# Fitting a nanobody to a BLUF domain protein

A phenylalanine sits on a helix of our target, a BLUF domain-containing protein from Acinetobacter shaoyimingii, and the starting nanobody gathers side chains from all three of its binding loops (CDRs) around that ring. Every structure and binding outcome here comes from computer modelling, not from measurement.

Target: MLYQFCYCSTASTKPPEIFDDLRSILTEAYHFNHYHEISGVLYYADGYFFQCVEGEKQHLDQLVEKLKKDQRHKDLKFYGFKIIAERNFAAWKMKYVARHSEIKTYLSDLGFDSFNLNDLDDDAIDILLDILIKADDQPLKSPD

Starting nanobody: EVQLVESGGGLVQAGGSLRLSCVASGIDIEYRIMAWYRQPPGNERDWVATIDGDTTYYADSVKGRFTVSRDNAKNTLYLQMNSLEPEDTATYYCWDFLEDIWGQGTLVTVSS

Residues are numbered sequentially along each chain, not by an antibody scheme. The phenylalanine is target F19. Each step makes one or more substitutions in the running best and is compared with it.

## The edges of CDR1 and CDR3

Q: In CDR1, binder Y31 rests against target R99 and S101. How does Y31F affect binding?

A: Unfavourably: predicted binding suffers, and Y31 stays. The phenylalanine only grazes target A98 and R99. Since the hydroxyl is all that is removed, a polar tip probably suits this polar patch.

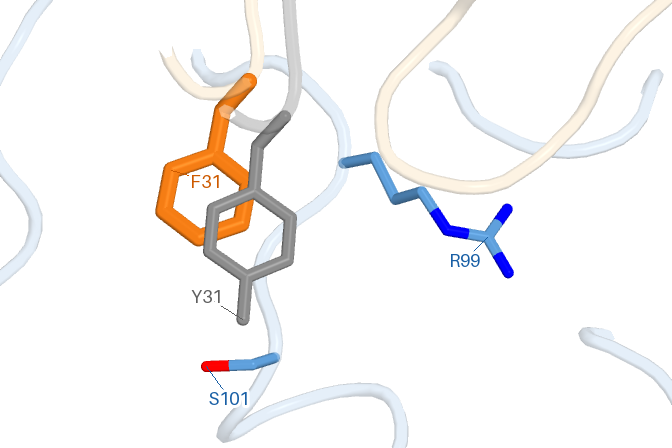
Y31F beside target R99 and S101, with the old side chain gray, the new one orange and target residues blue. Throughout, dashed lines are the polar contacts of just the one model drawn; the text follows the consensus of the predictions, so the two can differ.

Q: Binder D100, in CDR3, lies against target R23 and forms a salt bridge with it. Is the D100S version a better binder?

A: No, it is predicted to be poorer and is dropped. Serine hydrogen-bonds to R23 but loses the packing and the charge pairing, and binder L98 leaves target L140. Small gains elsewhere apparently fail to compensate.

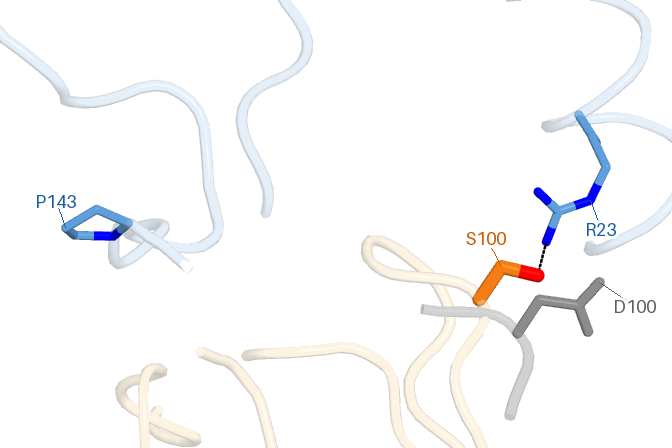
D100S with target R23 and P143.

Q: Binder Y31 still meets target R99 and S101. What is the expected outcome of Y31Q?

A: Probably improved binding, making this the running best. Glutamine keeps only the contact with R99. Its amide fits the idea of a polar tip, but the contacts do not explain why it beats tyrosine.

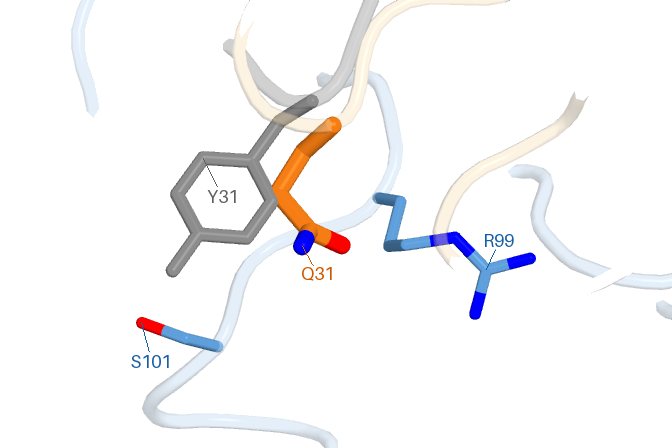
Y31Q with target R99 and S101.

## CDR2 and the loop around target D46

Q: Binder D52 hydrogen-bonds to the backbone of target D46, close to that residue's like charge, and holds target R99 by a salt bridge and a backbone hydrogen bond. Does D52W help or hurt?

A: It hurts badly in the prediction and is discarded. The nanobody can no longer be placed reliably. A bulky indole probably cannot fit where the small acid makes its polar links.

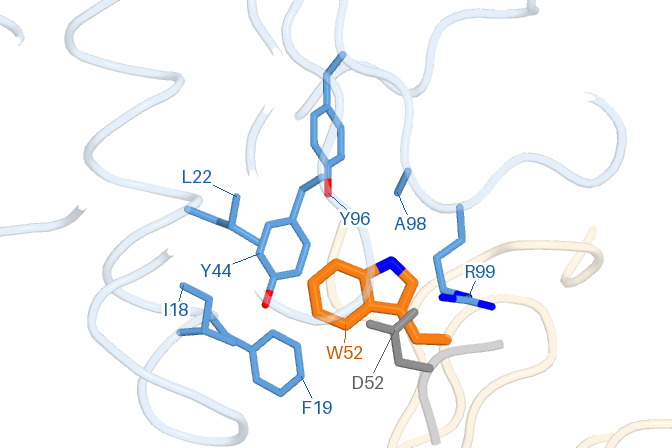
D52W among target F19, Y44, Y96 and R99.

Q: Binder G53 brushes target R99, D54 forms a salt bridge with target K104, and D100 pairs with target R23. Does G53Q/D54L/D100N damage binding?

A: It doesn't; predicted binding improves, and all three are carried forward. Q53 reaches target A45, R99 and K104, the backbones of Q53 and L54 hydrogen-bond to target D46, and N100 still leans on R23. A closer fit around D46 may outweigh the lost salt bridges, though no single substitution can take the credit.

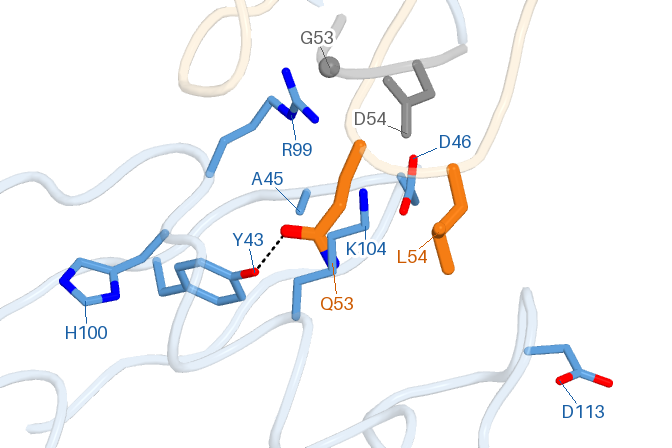
G53Q and D54L near target A45, D46, R99 and K104.

Q: Binder D52 sits against target D46, Y57 covers target K14 and P15, and W95 in CDR3 touches target F19. What is the effect of D52A/Y57D/W95Y?

A: Strongly unfavourable: predicted binding collapses, and none is kept. With no trustworthy pose to inspect, blame is hard to assign. The combination removes a hydrogen-bonding side chain, replaces one ring with a charge and shrinks another.

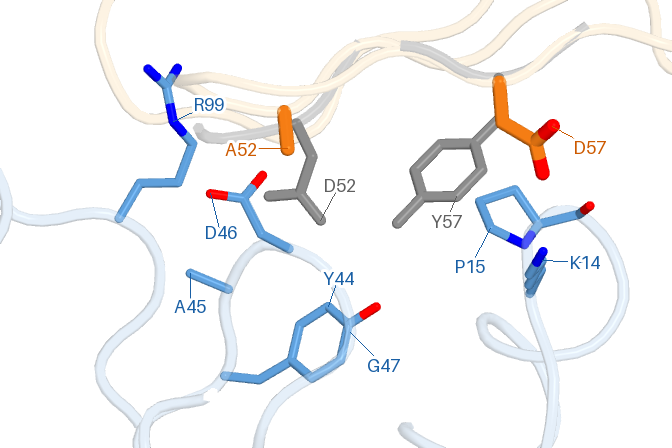
D52A and Y57D laid onto the earlier design's pose, near target K14, P15, Y44 and D46.

Q: Binder Y57 lies across target K14 and P15. Does Y57R alone make a better binder?

A: No, a far poorer one is predicted, with no dependable placement, so Y57 stays. Aromatic rings stack well on proline. Arginine probably gives up that fit while bringing a positive charge next to a lysine.

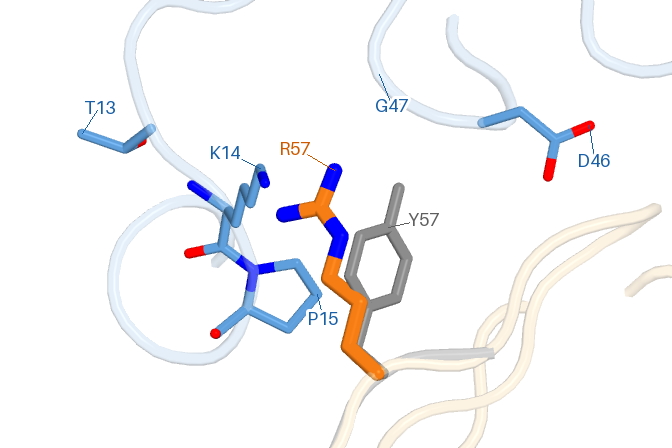
Y57R laid onto the earlier design's pose, beside target K14 and P15.

Q: Binder T55 touches and hydrogen-bonds to target D46, while Y57 meets target K14 and P15. What should we expect from T55Y/Y57R?

A: Probably much diminished binding, and the pair is set aside. Again the model finds no convincing complex. Y57R does this on its own, so we learn only that T55Y does not rescue it.

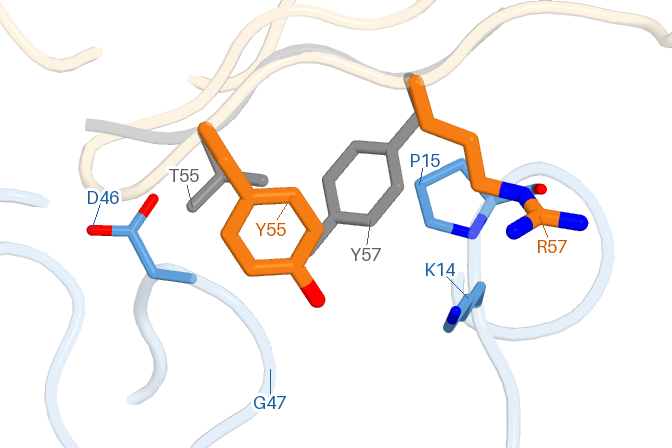
T55Y and Y57R laid onto the earlier design's pose, near target K14, P15 and D46.

## CDR3 and the target's tail

Q: Binder L98 nestles among target Y96, Q138 and L140. Does L98F help or hurt?

A: It is predicted to hurt severely, leaving the pose uncertain, and leucine stays. Both side chains are hydrophobic, so shape is the likely problem: a flat, rigid ring may not settle where a branched chain does.

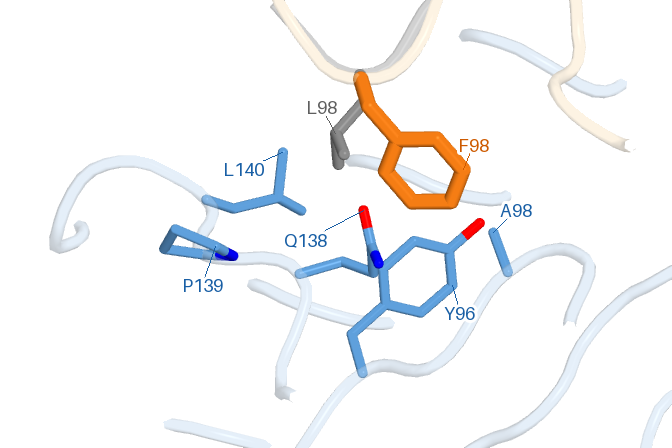
L98F laid onto the earlier design's pose, among target Y96, Q138 and L140.

## CDR2 between target Y44 and F115

Q: Binder D52 touches target D46 and hydrogen-bonds to its backbone, despite their like charges. Is D52E damaging?

A: It isn't; modelled binding improves, giving a new running best. Glutamate keeps the D46 contacts and also reaches target Y44, touching it and forming a hydrogen bond. The charge is unchanged, so the extra methylene's reach probably explains the gain.

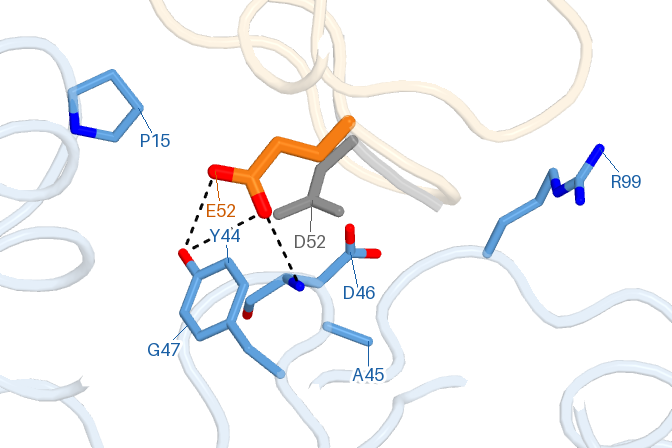
D52E with target Y44, A45 and D46.

Q: Binder Q53 now lies against target F115, with its backbone bonded to target D46. How does Q53G affect binding?

A: Very unfavourably in the prediction, so Q53 remains. Glycine makes no lasting contact, and the loss spreads: binder E52 stops packing against D46, L54 loses its backbone bond to D46, and Q31 loses a bond to the backbone of target H100. Glutamine seems to brace a loop that flexible glycine lets slacken.

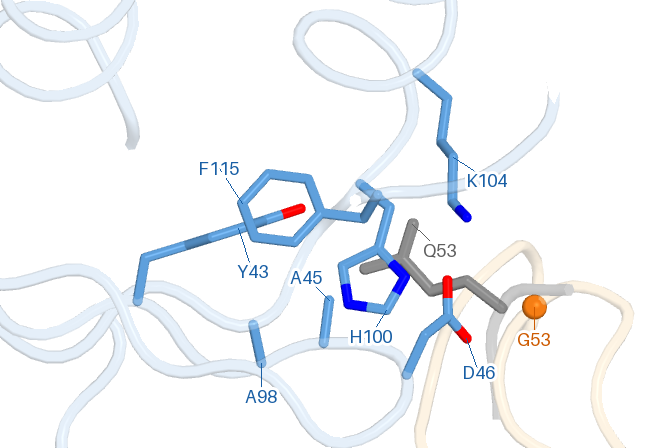
Q53G near target A45, D46, H100 and F115.

Q: Binder L54 contacts target K104 and F115, and its backbone bonds to target D46. Is the L54H version a better binder?

A: No, it is predicted to be poorer and is not kept. Histidine adds a hydrogen bond to D46, but both it and binder Q53 lose touch with F115, and binder N100 slips from the target's tail. Nonpolar contact with F115 may be worth more than the new polar links.

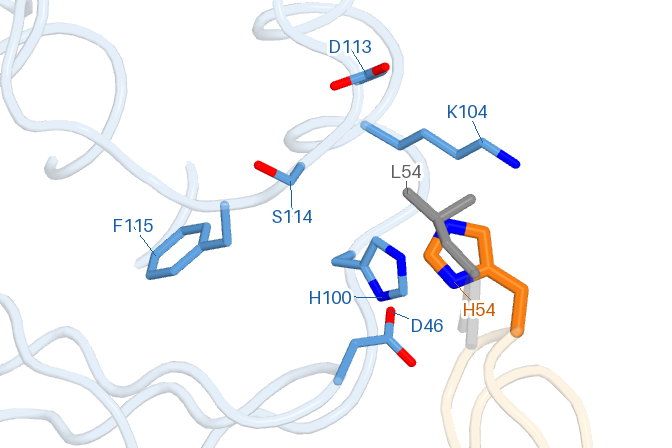
L54H with target D46, K104 and F115.

## Contacts across the three loops

Q: Binder I33 touches target F19 and Y44, and L54 meets target K104 and F115. Binder N100 lies along target R23, K141 and P143, bonding to the backbone of S142. What is the expected outcome of I33V/L54S/N100W?

A: Probably far weaker binding, with no credible pose, so all three are dropped. Trimming two hydrophobic side chains could cost packing, and tryptophan could crowd the tail, but these effects cannot be separated.

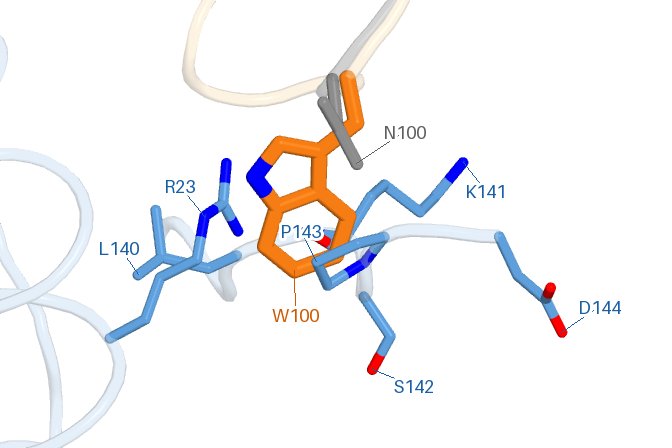
N100W laid onto the earlier design's pose, near target R23, K141, S142 and P143.

Q: Binder Q31 touches target R99 and now bonds to the backbones of H100 and S101. Binder L98 contacts target Y96, Q138 and L140 and pairs backbone to backbone with K141. Does Q31Y/L98I help or hurt?

A: It helps in the prediction, and both join the running best. Y31 spreads over target H100, S101 and K104, while I98 gives up Y96 but keeps its other contacts. Binder E52 gains target P15, and Q53 gains A45. Tyrosine lost to glutamine earlier, so either the remodelled interface suits it better or isoleucine supplies the gain.

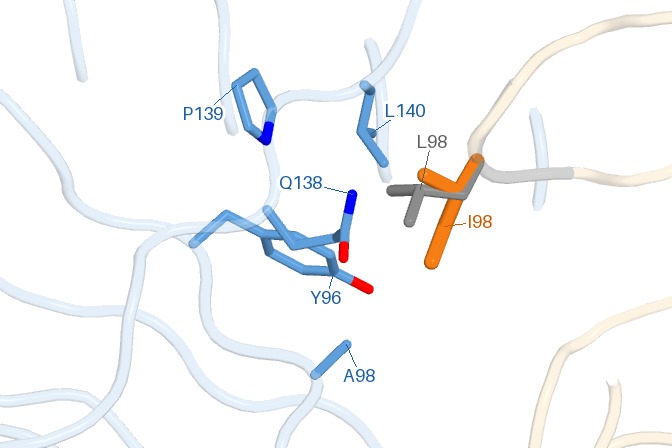
L98I with target Y96, Q138 and L140.

Q: Binder T50, in CDR2, touches target P15 and F19. Does T50S damage binding?

A: It doesn't; predicted binding is about level, and T50 stays. Serine keeps F19 but loses P15. Binder E52 also leaves P15 and regains a bond to the backbone of target D46. Threonine's methyl group appears dispensable.

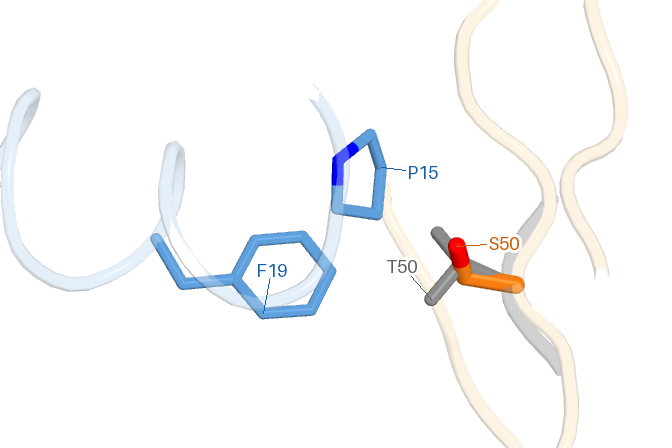
T50S with target P15 and F19.

Q: Binder E52 contacts target P15, Y44 and D46. Binder Q53 contacts target A45, H100 and F115, hydrogen-bonding to D46 and H100. What is the effect of E52D/Q53G?

A: Strongly unfavourable: predicted binding drops sharply, and the pair is rejected. Aspartate no longer reaches Y44, glycine merely skims target R99, and binder L54 and T55 lose their backbone bonds to D46. This agrees with the single substitutions, which favour glutamate at 52 and glutamine at 53.

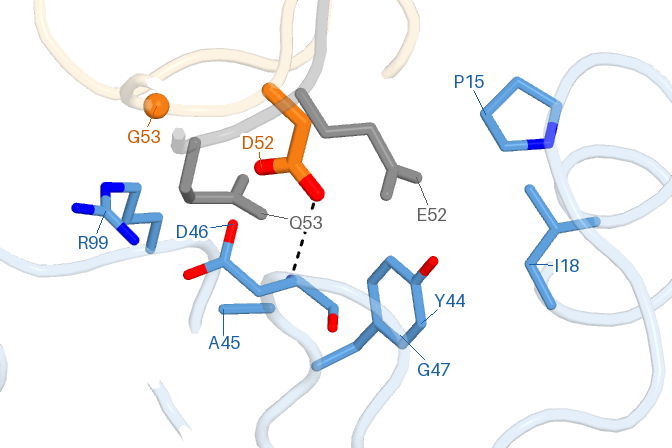
E52D and Q53G near target P15, Y44, D46 and R99.

Q: Binder L54 meets target D46, K104 and F115, while I98 touches target Q138 and L140 and pairs with the backbone of K141. Does L54I/I98Y make a better binder?

A: No, a poorer one is predicted, and neither is kept. I54 preserves leucine's contacts. Y98 reaches target Y96 and A98 and bonds to the backbone of Q138, but loses the K141 pairing. Given L98F, the ring is the likelier cause, though it is not tested alone.

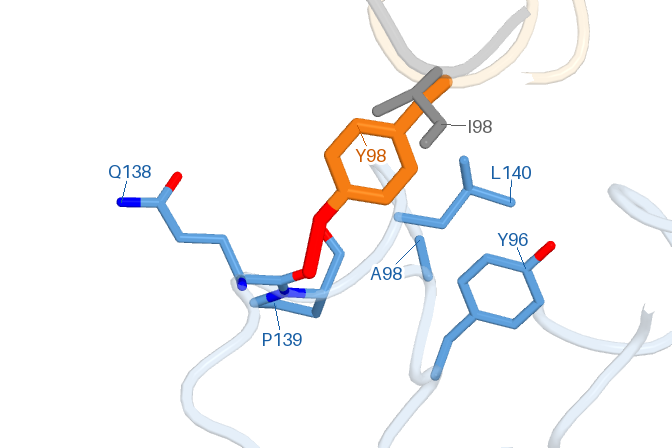
I98Y among target Y96, A98, Q138 and L140.

## What this target wants

The best design overall comes from the Q31Y/L98I step and differs from the start by D52E/G53Q/D54L/L98I/D100N. Its modelled interface is confident, and its predicted binding is far better than the starting nanobody's.

Final nanobody: EVQLVESGGGLVQAGGSLRLSCVASGIDIEYRIMAWYRQPPGNERDWVATIEQLTTYYADSVKGRFTVSRDNAKNTLYLQMNSLEPEDTATYYCWDFIENIWGQGTLVTVSS

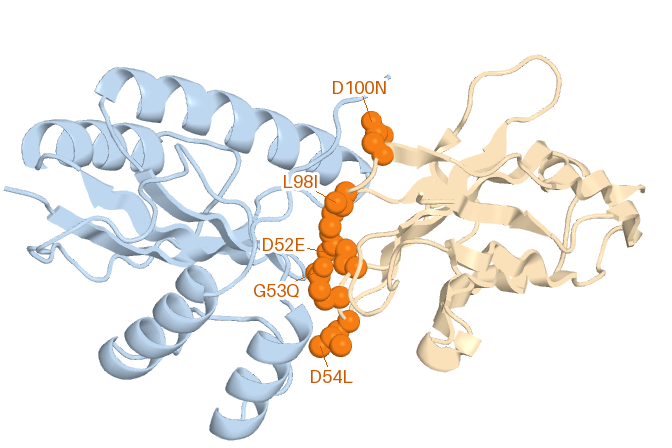
The whole final complex, with the target pale blue, the binder pale orange and side chains that differ from the start as orange spheres.

The predictions favour a largely hydrophobic surround for target F19, supplied by binder I33, T50, W95 and F97, with W47 and Y57 against target P15. Of these, only T50 and Y57 are changed alone: position 50 tolerates serine, while 57 appears to need its ring.

In CDR2, they favour glutamate at 52 to reach target Y44, glutamine at 53 to brace the loop, and an aliphatic side chain at 54 against target F115. Together these accompany a run of backbone hydrogen bonds to target D46.

At the edges, they favour a polar-tipped tyrosine or glutamine at binder 31, and leucine or isoleucine at 98 with its backbone paired to target K141. Asparagine serves at binder 100, although it is never tested alone.

The predictions argue against phenylalanine at binder 31, tryptophan at 52, glycine at 53, histidine at 54, arginine at 57, aromatic rings at 98 and serine at 100.